# Designing a minibinder for a Clostridium lipid kinase family protein

How does a small protein cover a greasy surface while satisfying the backbone hydrogen bonds and charged side chains around it? That is the problem posed by this site on a Clostridium protein of the diacylglycerol/lipid kinase family. Every structure and outcome here is predicted, with no input from binding measurements.

The target, possibly one domain of the protein: MKHLFIINPEAGKGKALGYIEIIHRVFENIKEPYFIEITKYPGHATEIVQKYSLKGEYRVYSIGGDGTLNEVLNGVVGTKSTLAIVPAGSGNDFIKNITSTKDEDLLYRTVTGEEKYIDLGR

The starting binder: MEKVRREFRERYLEIARSITDDPGDLAYHEVLADMAAGAVVSYFEGHGMPEDAPFRLKVAFMPPAQ

Predicted starting complex, target first:
Amino acid sequence: MKHLFIINPEAGKGKALGYIEIIHRVFENIKEPYFIEITKYPGHATEIVQKYSLKGEYRVYSIGGDGTLNEVLNGVVGTKSTLAIVPAGSGNDFIKNITSTKDEDLLYRTVTGEEKYIDLGR
Amino acid sequence: MEKVRREFRERYLEIARSITDDPGDLAYHEVLADMAAGAVVSYFEGHGMPEDAPFRLKVAFMPPAQ
Repeated sequence: MKHLFIINPEAGKGKALGYIEIIHRVFENIKEPYFIEITKYPGHATEIVQKYSLKGEYRVYSIGGDGTLNEVLNGVVGTKSTLAIVPAGSGNDFIKNITSTKDEDLLYRTVTGEEKYIDLGR
Repeated sequence: MEKVRREFRERYLEIARSITDDPGDLAYHEVLADMAAGAVVSYFEGHGMPEDAPFRLKVAFMPPAQ
């Protein structure tokens, strides 16, 4: 499996950038290729995801808030790639209130988690 | 769009409940479901809904810790 991490450096007042170290630690024990991309402007996450999806299938991690997630989703829909949500925006403190699981453990479990399809039919 | 939001959220949580019964994990999945449903609604507001095929999204789900 190939992994693509999309990080918004502005999310959580810089807390999203702290995930770079966490990603490297998680992948010390996971022998799968992974790539880290830092967004630079609005719409950049969509462009990155589309570019990578032309080369193959990726689990694409949205590390940021709602805006980053919107952009990543735009790039993933219609491809064979997978959406993975890593909330790192203003809701991060809320997450700590509802679970005692640390960010590294949450990421590890997200990296090792199963993929499921969600369909909305017409 | 509220119907779309509710339907996506419910399908997300149906899968989450099949994966874990831990209350903390389920609360975390509820946060993710809300974020994902919001993004799907935003996607349809910008692109419209597919006419000839179901909308399909592959999503990674966090398993239980143990």

The binder meets the site with two helices, a strand and adjoining loops. It has 66 residues, so higher numbers always belong to the target. Each mutant is made from, and compared with, the best design so far.

## Phenylalanine 55 to histidine, alanine 60 to arginine

This mutant underperforms the starting design in silico by a wide margin. On the binder's strand, His55 keeps the backbone hydrogen bond to target Leu120 but loses Val77. Arg60 gains hydrogen bonds and a salt bridge to Glu115, yet lies near the target's Arg59. Charge repulsion, lost packing or both may outweigh the gains.

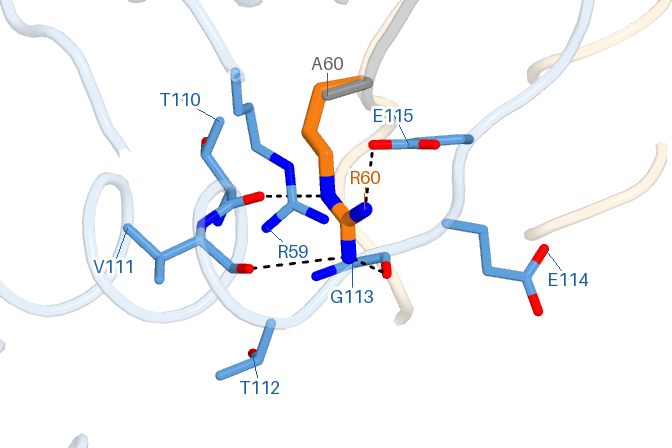
Alanine 60 to arginine near target Arg59 and Glu115, with the old side chain gray, the new one orange and the target blue. Only one of the repeated predictions is pictured each time, with dashes for its possible hydrogen bonds; the text goes by what most predictions agree on, which may be fewer bonds.

## Aspartate 25 to histidine, alanine 36 to lysine

Together, these second-helix changes underperform heavily. His25 gives up the salt bridge to target Arg109, while Lys36 puts a charge against Leu83 and Ile85, where alanine made little contact. Burying a charge among hydrophobic groups is usually costly, so either change could be responsible.

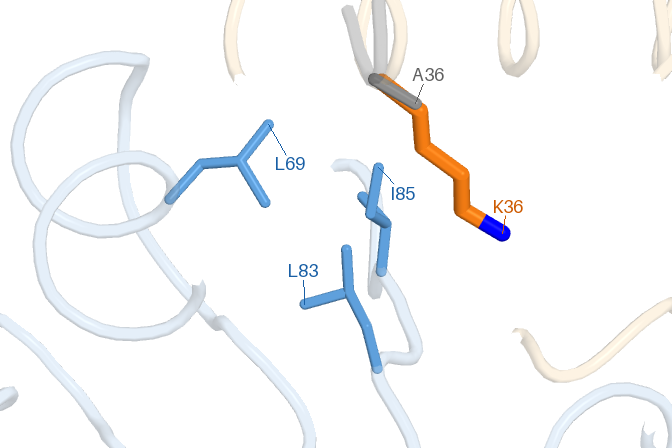
Alanine 36 to lysine, with target Leu69, Leu83 and Ile85.

## Alanine 36 to valine, phenylalanine 61 to tryptophan

In silico, the pair falls far below the starting design. Val36 now rests against target Ile85, and Trp61, just past the strand, adds Ile118 to phenylalanine's contacts. These added contacts do not explain the drop.

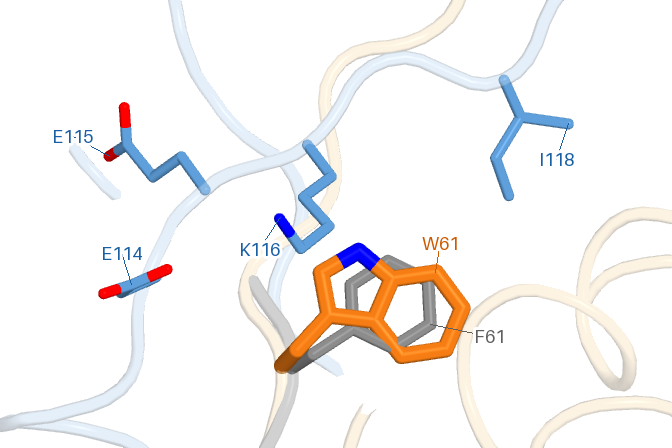
Phenylalanine 61 to tryptophan, beside target Lys116 and Ile118.

## Isoleucine 15 to tryptophan, alanine 39 to valine

The mutant greatly underperforms. On the first helix, Trp15 meets target Lys116 as isoleucine did. Val39 reaches beyond Leu69 to Asn70 and Leu73, but the binder's nearby Met35 loses Ile85 and Pro87. Extra bulk may disturb how the second helix sits.

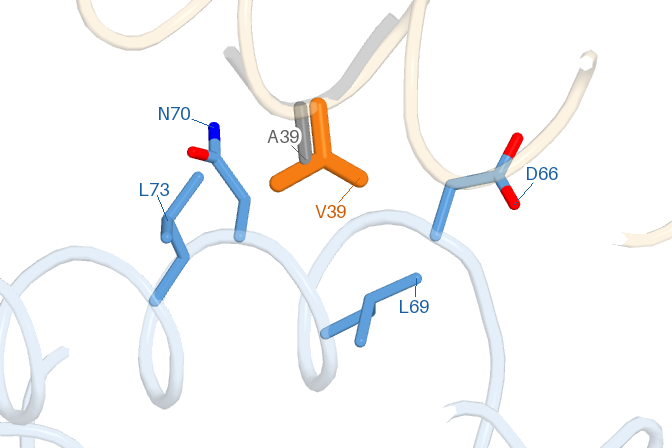
Alanine 39 to valine, facing target Leu69, Asn70 and Leu73.

## Leucine 32 to glutamate, methionine 62 to lysine

This combination underperforms in silico. Glu32 keeps target Ile85 but loses Pro87. In the closing loop, Lys62 retains methionine's partners and adds hydrogen bonds to Thr110 and the Ile85 backbone. Those bonds may not repay the cost of stripping water from two charges.

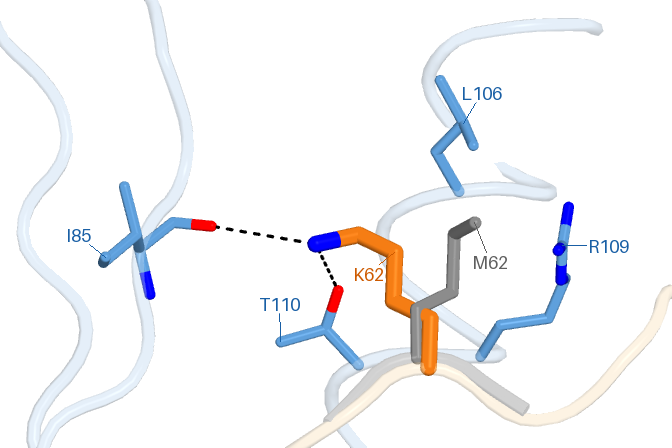
Methionine 62 to lysine, among target Ile85, Leu106, Arg109 and Thr110.

## Glutamate 7 to alanine, phenylalanine 61 to leucine

The starting design outperforms this mutant. Ala7, on the first helix, scarcely reaches target Leu120, which glutamate leaned against. Leu61 preserves phenylalanine's contacts, although the binder's Ala60 loses Ala84. Thinner packing is a plausible cause.

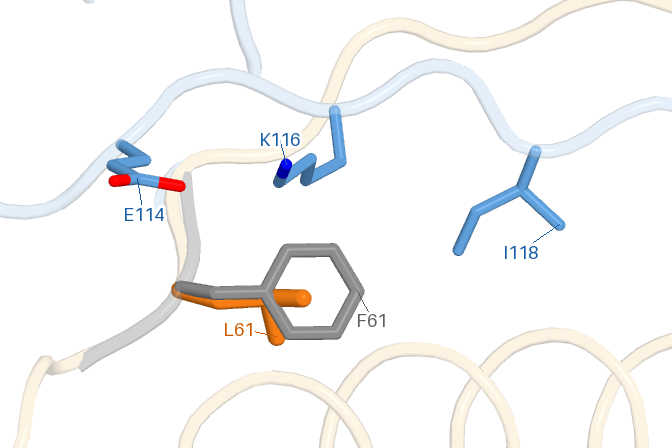
Phenylalanine 61 to leucine, near target Glu114, Lys116 and Ile118.

## Tyrosine 12 to phenylalanine, proline 63 to serine

The mutant outperforms the starting design in silico, and both changes carry forward. On the first helix, Phe12 touches target Ile118 as tyrosine did. In the loop, Ser63 trades proline's packing against Arg109 and Gly113 for additional hydrogen bonds to the Arg109 backbone and Thr112. Serine offers a backbone NH and a hydroxyl that proline lacks, which may help, though neither change is tested alone.

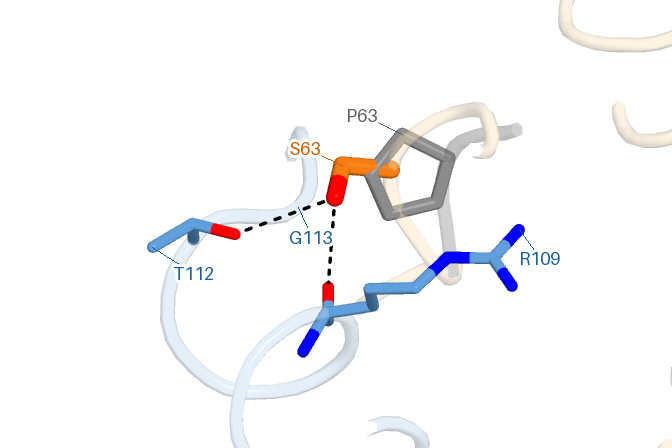
Proline 63 to serine, with target Arg109, Thr112 and Gly113.

## Phenylalanine 55 to leucine, phenylalanine 61 to lysine

Against the new best design so far, this pair underperforms sharply. Leu55 still meets target Val77 and Leu120. Lys61 keeps its backbone bond to Glu114 but loses contact with Lys116. A ring can lie along that lysine's carbon chain, whereas another positive charge may be repelled.

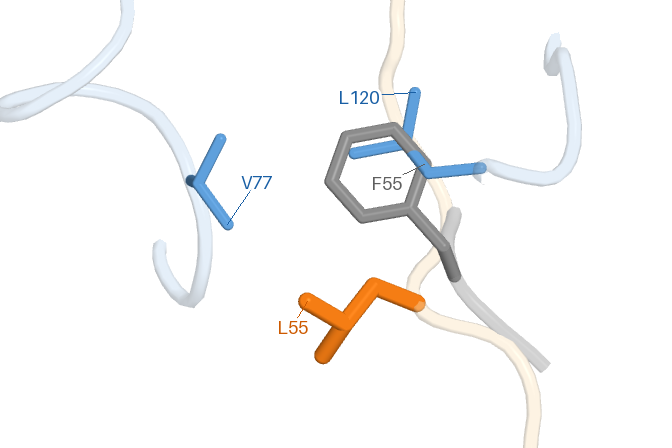
Phenylalanine 55 to leucine, beside target Val77 and Leu120.

## Phenylalanine 8 to glutamate, phenylalanine 61 to tyrosine

These changes underperform in silico. Glu8, on the first helix, gains a hydrogen bond to the target's Gly121 backbone but abandons Ile118, while Tyr61 keeps phenylalanine's contacts. Lost hydrophobic cover over Ile118 may contribute.

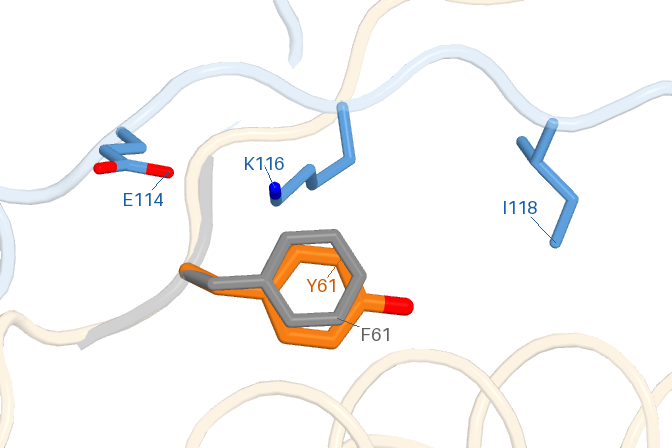
Phenylalanine 61 to tyrosine, near target Glu114, Lys116 and Ile118.

## Phenylalanine 12 to tyrosine, valine 40 to isoleucine

The outcome is essentially level, and neither change is kept. Either ring at position 12 contacts target Ile118. On the second helix, Ile40 reaches Leu73, which valine only grazed, while the binder's Leu57 loses Leu83. Tolerance of Tyr12 hints that Ser63 mattered more earlier, though Ile40 clouds the comparison.

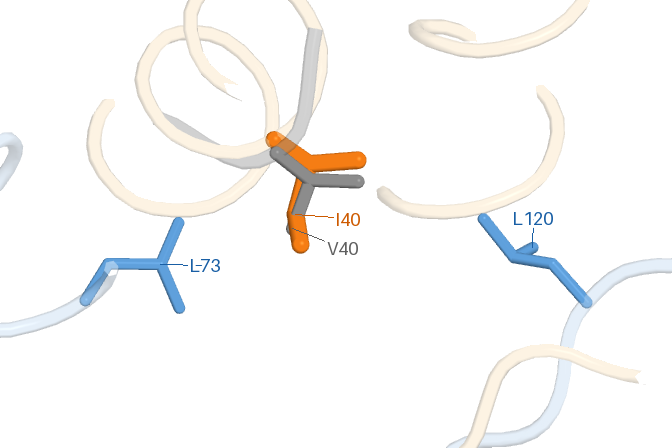
Valine 40 to isoleucine, with target Leu73 and Leu120.

## Alanine 60 to valine, methionine 62 to proline

This mutant roughly matches the best design so far and is set aside. Val60 adds target Thr110 and Gly113 to alanine's contacts, without the charge that arginine brought. Pro62 exchanges Leu106 for Thr110. The effects may be small or may cancel.

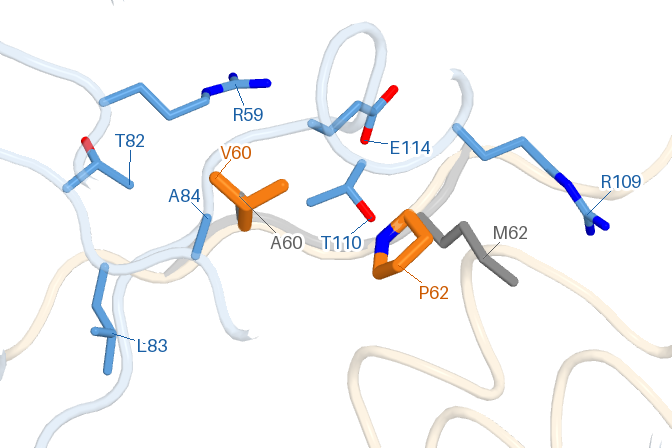
Alanine 60 to valine and methionine 62 to proline, near target Arg59, Ala84, Arg109 and Thr110.

## Arginine 11 to lysine, phenylalanine 44 to tyrosine

In silico, this pair outperforms the best design so far, and both changes are kept. On the first helix, Lys11 preserves the contact with target Ile118 and the hydrogen bond to the Asp119 backbone, though it stops packing against Asp119. On the second, Tyr44 settles against Leu120, which phenylalanine hardly reached.

Elsewhere, the binder's Tyr43 gains Leu73 and its Asp52 forms a backbone hydrogen bond with Arg122. A closer fit here may outweigh the packing lost by binder Ala27 and Val59, but the credit cannot be divided between the changes.

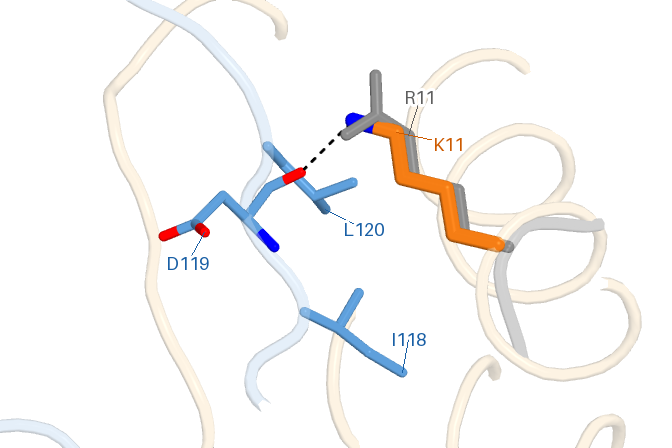
Arginine 11 to lysine, beside target Ile118, Asp119 and Leu120.

## Lysine 11 to glycine, proline 54 to glutamate

The prediction hardly moves, so neither change stays. Gly11 loses the hydrogen bond to target Asp119 and most contact with Ile118. Glu54, just before the strand, only brushes Arg122, where proline sat closely. These side-chain contacts appear dispensable.

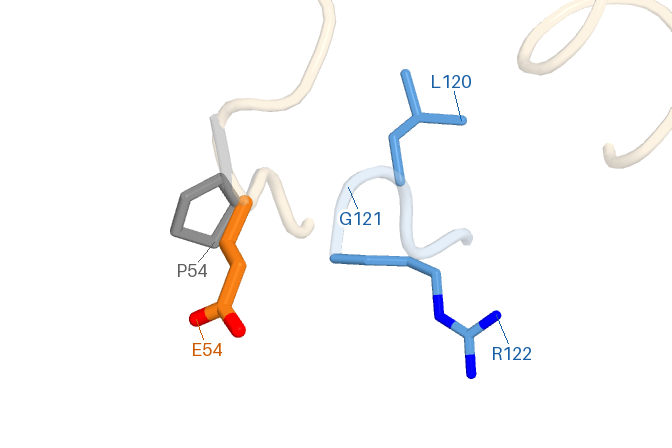
Proline 54 to glutamate, near target Leu120, Gly121 and Arg122.

## Leucine 32 to glycine, tyrosine 43 to glutamine

The mutant performs about equally and is not adopted. Gly32 largely withdraws from target Ile85 and Pro87. Gln43 loses Leu73 but keeps Val77 and hydrogen-bonds to Asn74. New contacts between binder Tyr28 and Ala88 may compensate. Lost packing alone now seems an unlikely explanation for the earlier Glu32 mutant.

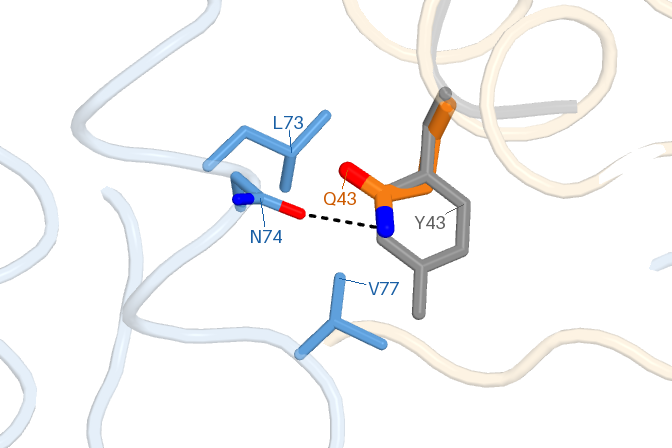
Tyrosine 43 to glutamine, facing target Leu73, Asn74 and Val77.

## Lysine 11 to arginine, isoleucine 15 to phenylalanine

A near tie leaves the best design so far in place. Arg11 reproduces lysine's contacts, and Phe15 keeps target Lys116 while losing Ile118. Position 11 again looks permissive, pointing tentatively to Tyr44 as the source of the earlier gain.

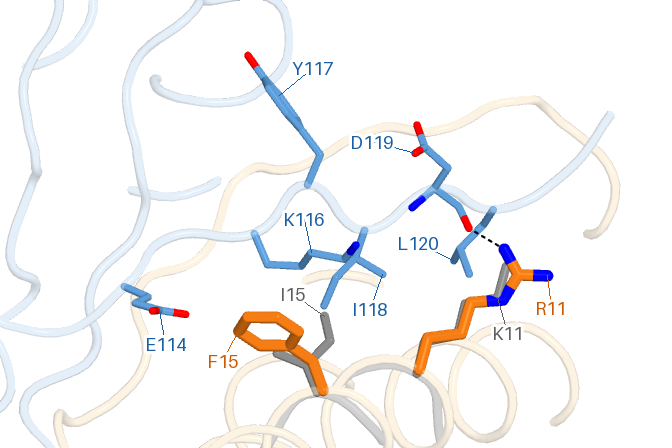
Lysine 11 to arginine and isoleucine 15 to phenylalanine, along target Lys116, Ile118 and Asp119.

## Phenylalanine 8 to tyrosine, methionine 62 to tyrosine

This mutant underperforms by a large margin. Tyr8 keeps target Ile118 but loses Leu120, while Tyr62 adds a hydrogen bond to Arg109. The binder's Tyr43 and Asp52 also lose their recently gained contacts, suggesting that the larger side chains shift the fit.

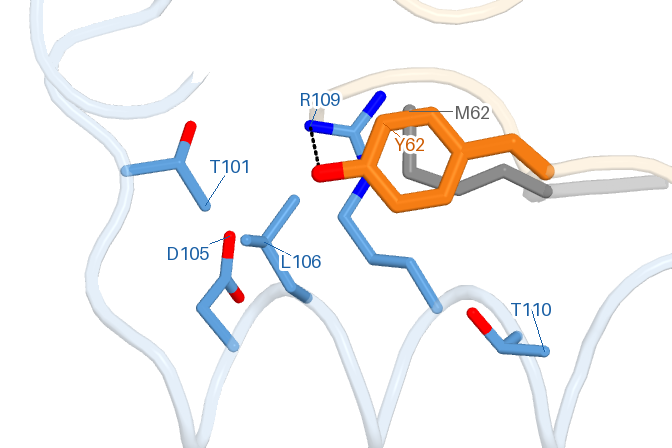
Methionine 62 to tyrosine, near target Leu106 and Arg109.

## Phenylalanine 8 to arginine, phenylalanine 12 to tyrosine

The best design so far greatly outperforms this pair in silico. Arg8 hydrogen-bonds to the target's Gly121 backbone but leaves both Ile118 and Leu120, and binder Glu7 and Lys11 lose their contacts too. Tyr12 keeps Ile118 and was tolerated before, making Arg8 the likelier cause.

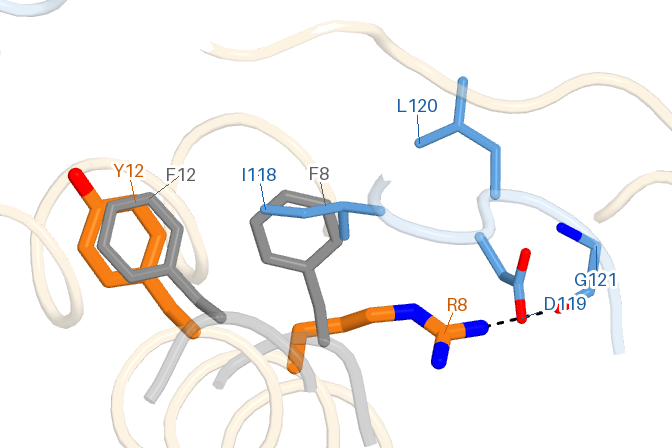
Phenylalanine 8 to arginine and phenylalanine 12 to tyrosine, with target Ile118, Leu120 and Gly121.

## What this target wants from a binder

The best design overall: MEKVRREFREKFLEIARSITDDPGDLAYHEVLADMAAGAVVSYYEGHGMPEDAPFRLKVAFMSPAQ

It combines tyrosine 12 to phenylalanine, proline 63 to serine, arginine 11 to lysine and phenylalanine 44 to tyrosine. It far outperforms the starting design in silico, with a confidently predicted interface.

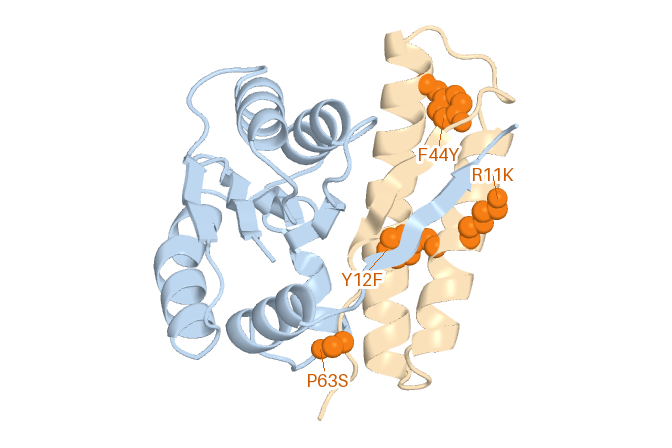
The final complex, with the target pale blue, the binder pale orange and the changed side chains as orange spheres.

The predictions favor a binder whose residues 55 to 61 form backbone hydrogen bonds with the target's Leu83 and its stretch from Glu114 to Leu120. Around this they favor hydrophobic side chains: binder Phe8 over Ile118 and Leu120, Met35 against Ile85 and Pro87, Phe55 against Val77, and Phe61 along Lys116. At the edges, the favored design places Tyr44 on Leu120, a hydrogen-bonding serine at 63 and an acidic Asp25 beside Arg109. Binder positions 11, 12 and 54 appear more forgiving.

The predictions favor keeping binder positions 36 and 39 small and position 60 small and neutral. They disfavor new charges against the hydrophobic patch around Ile85, and positive charges beside target Arg59 or Lys116. Every mutant replacing Phe8, Phe55 or Phe61 underperforms, although the paired changes leave each residue's share uncertain. Extra contacts alone do not reliably improve a design, so the modelled fit is best served by preserving this core while refining its edges.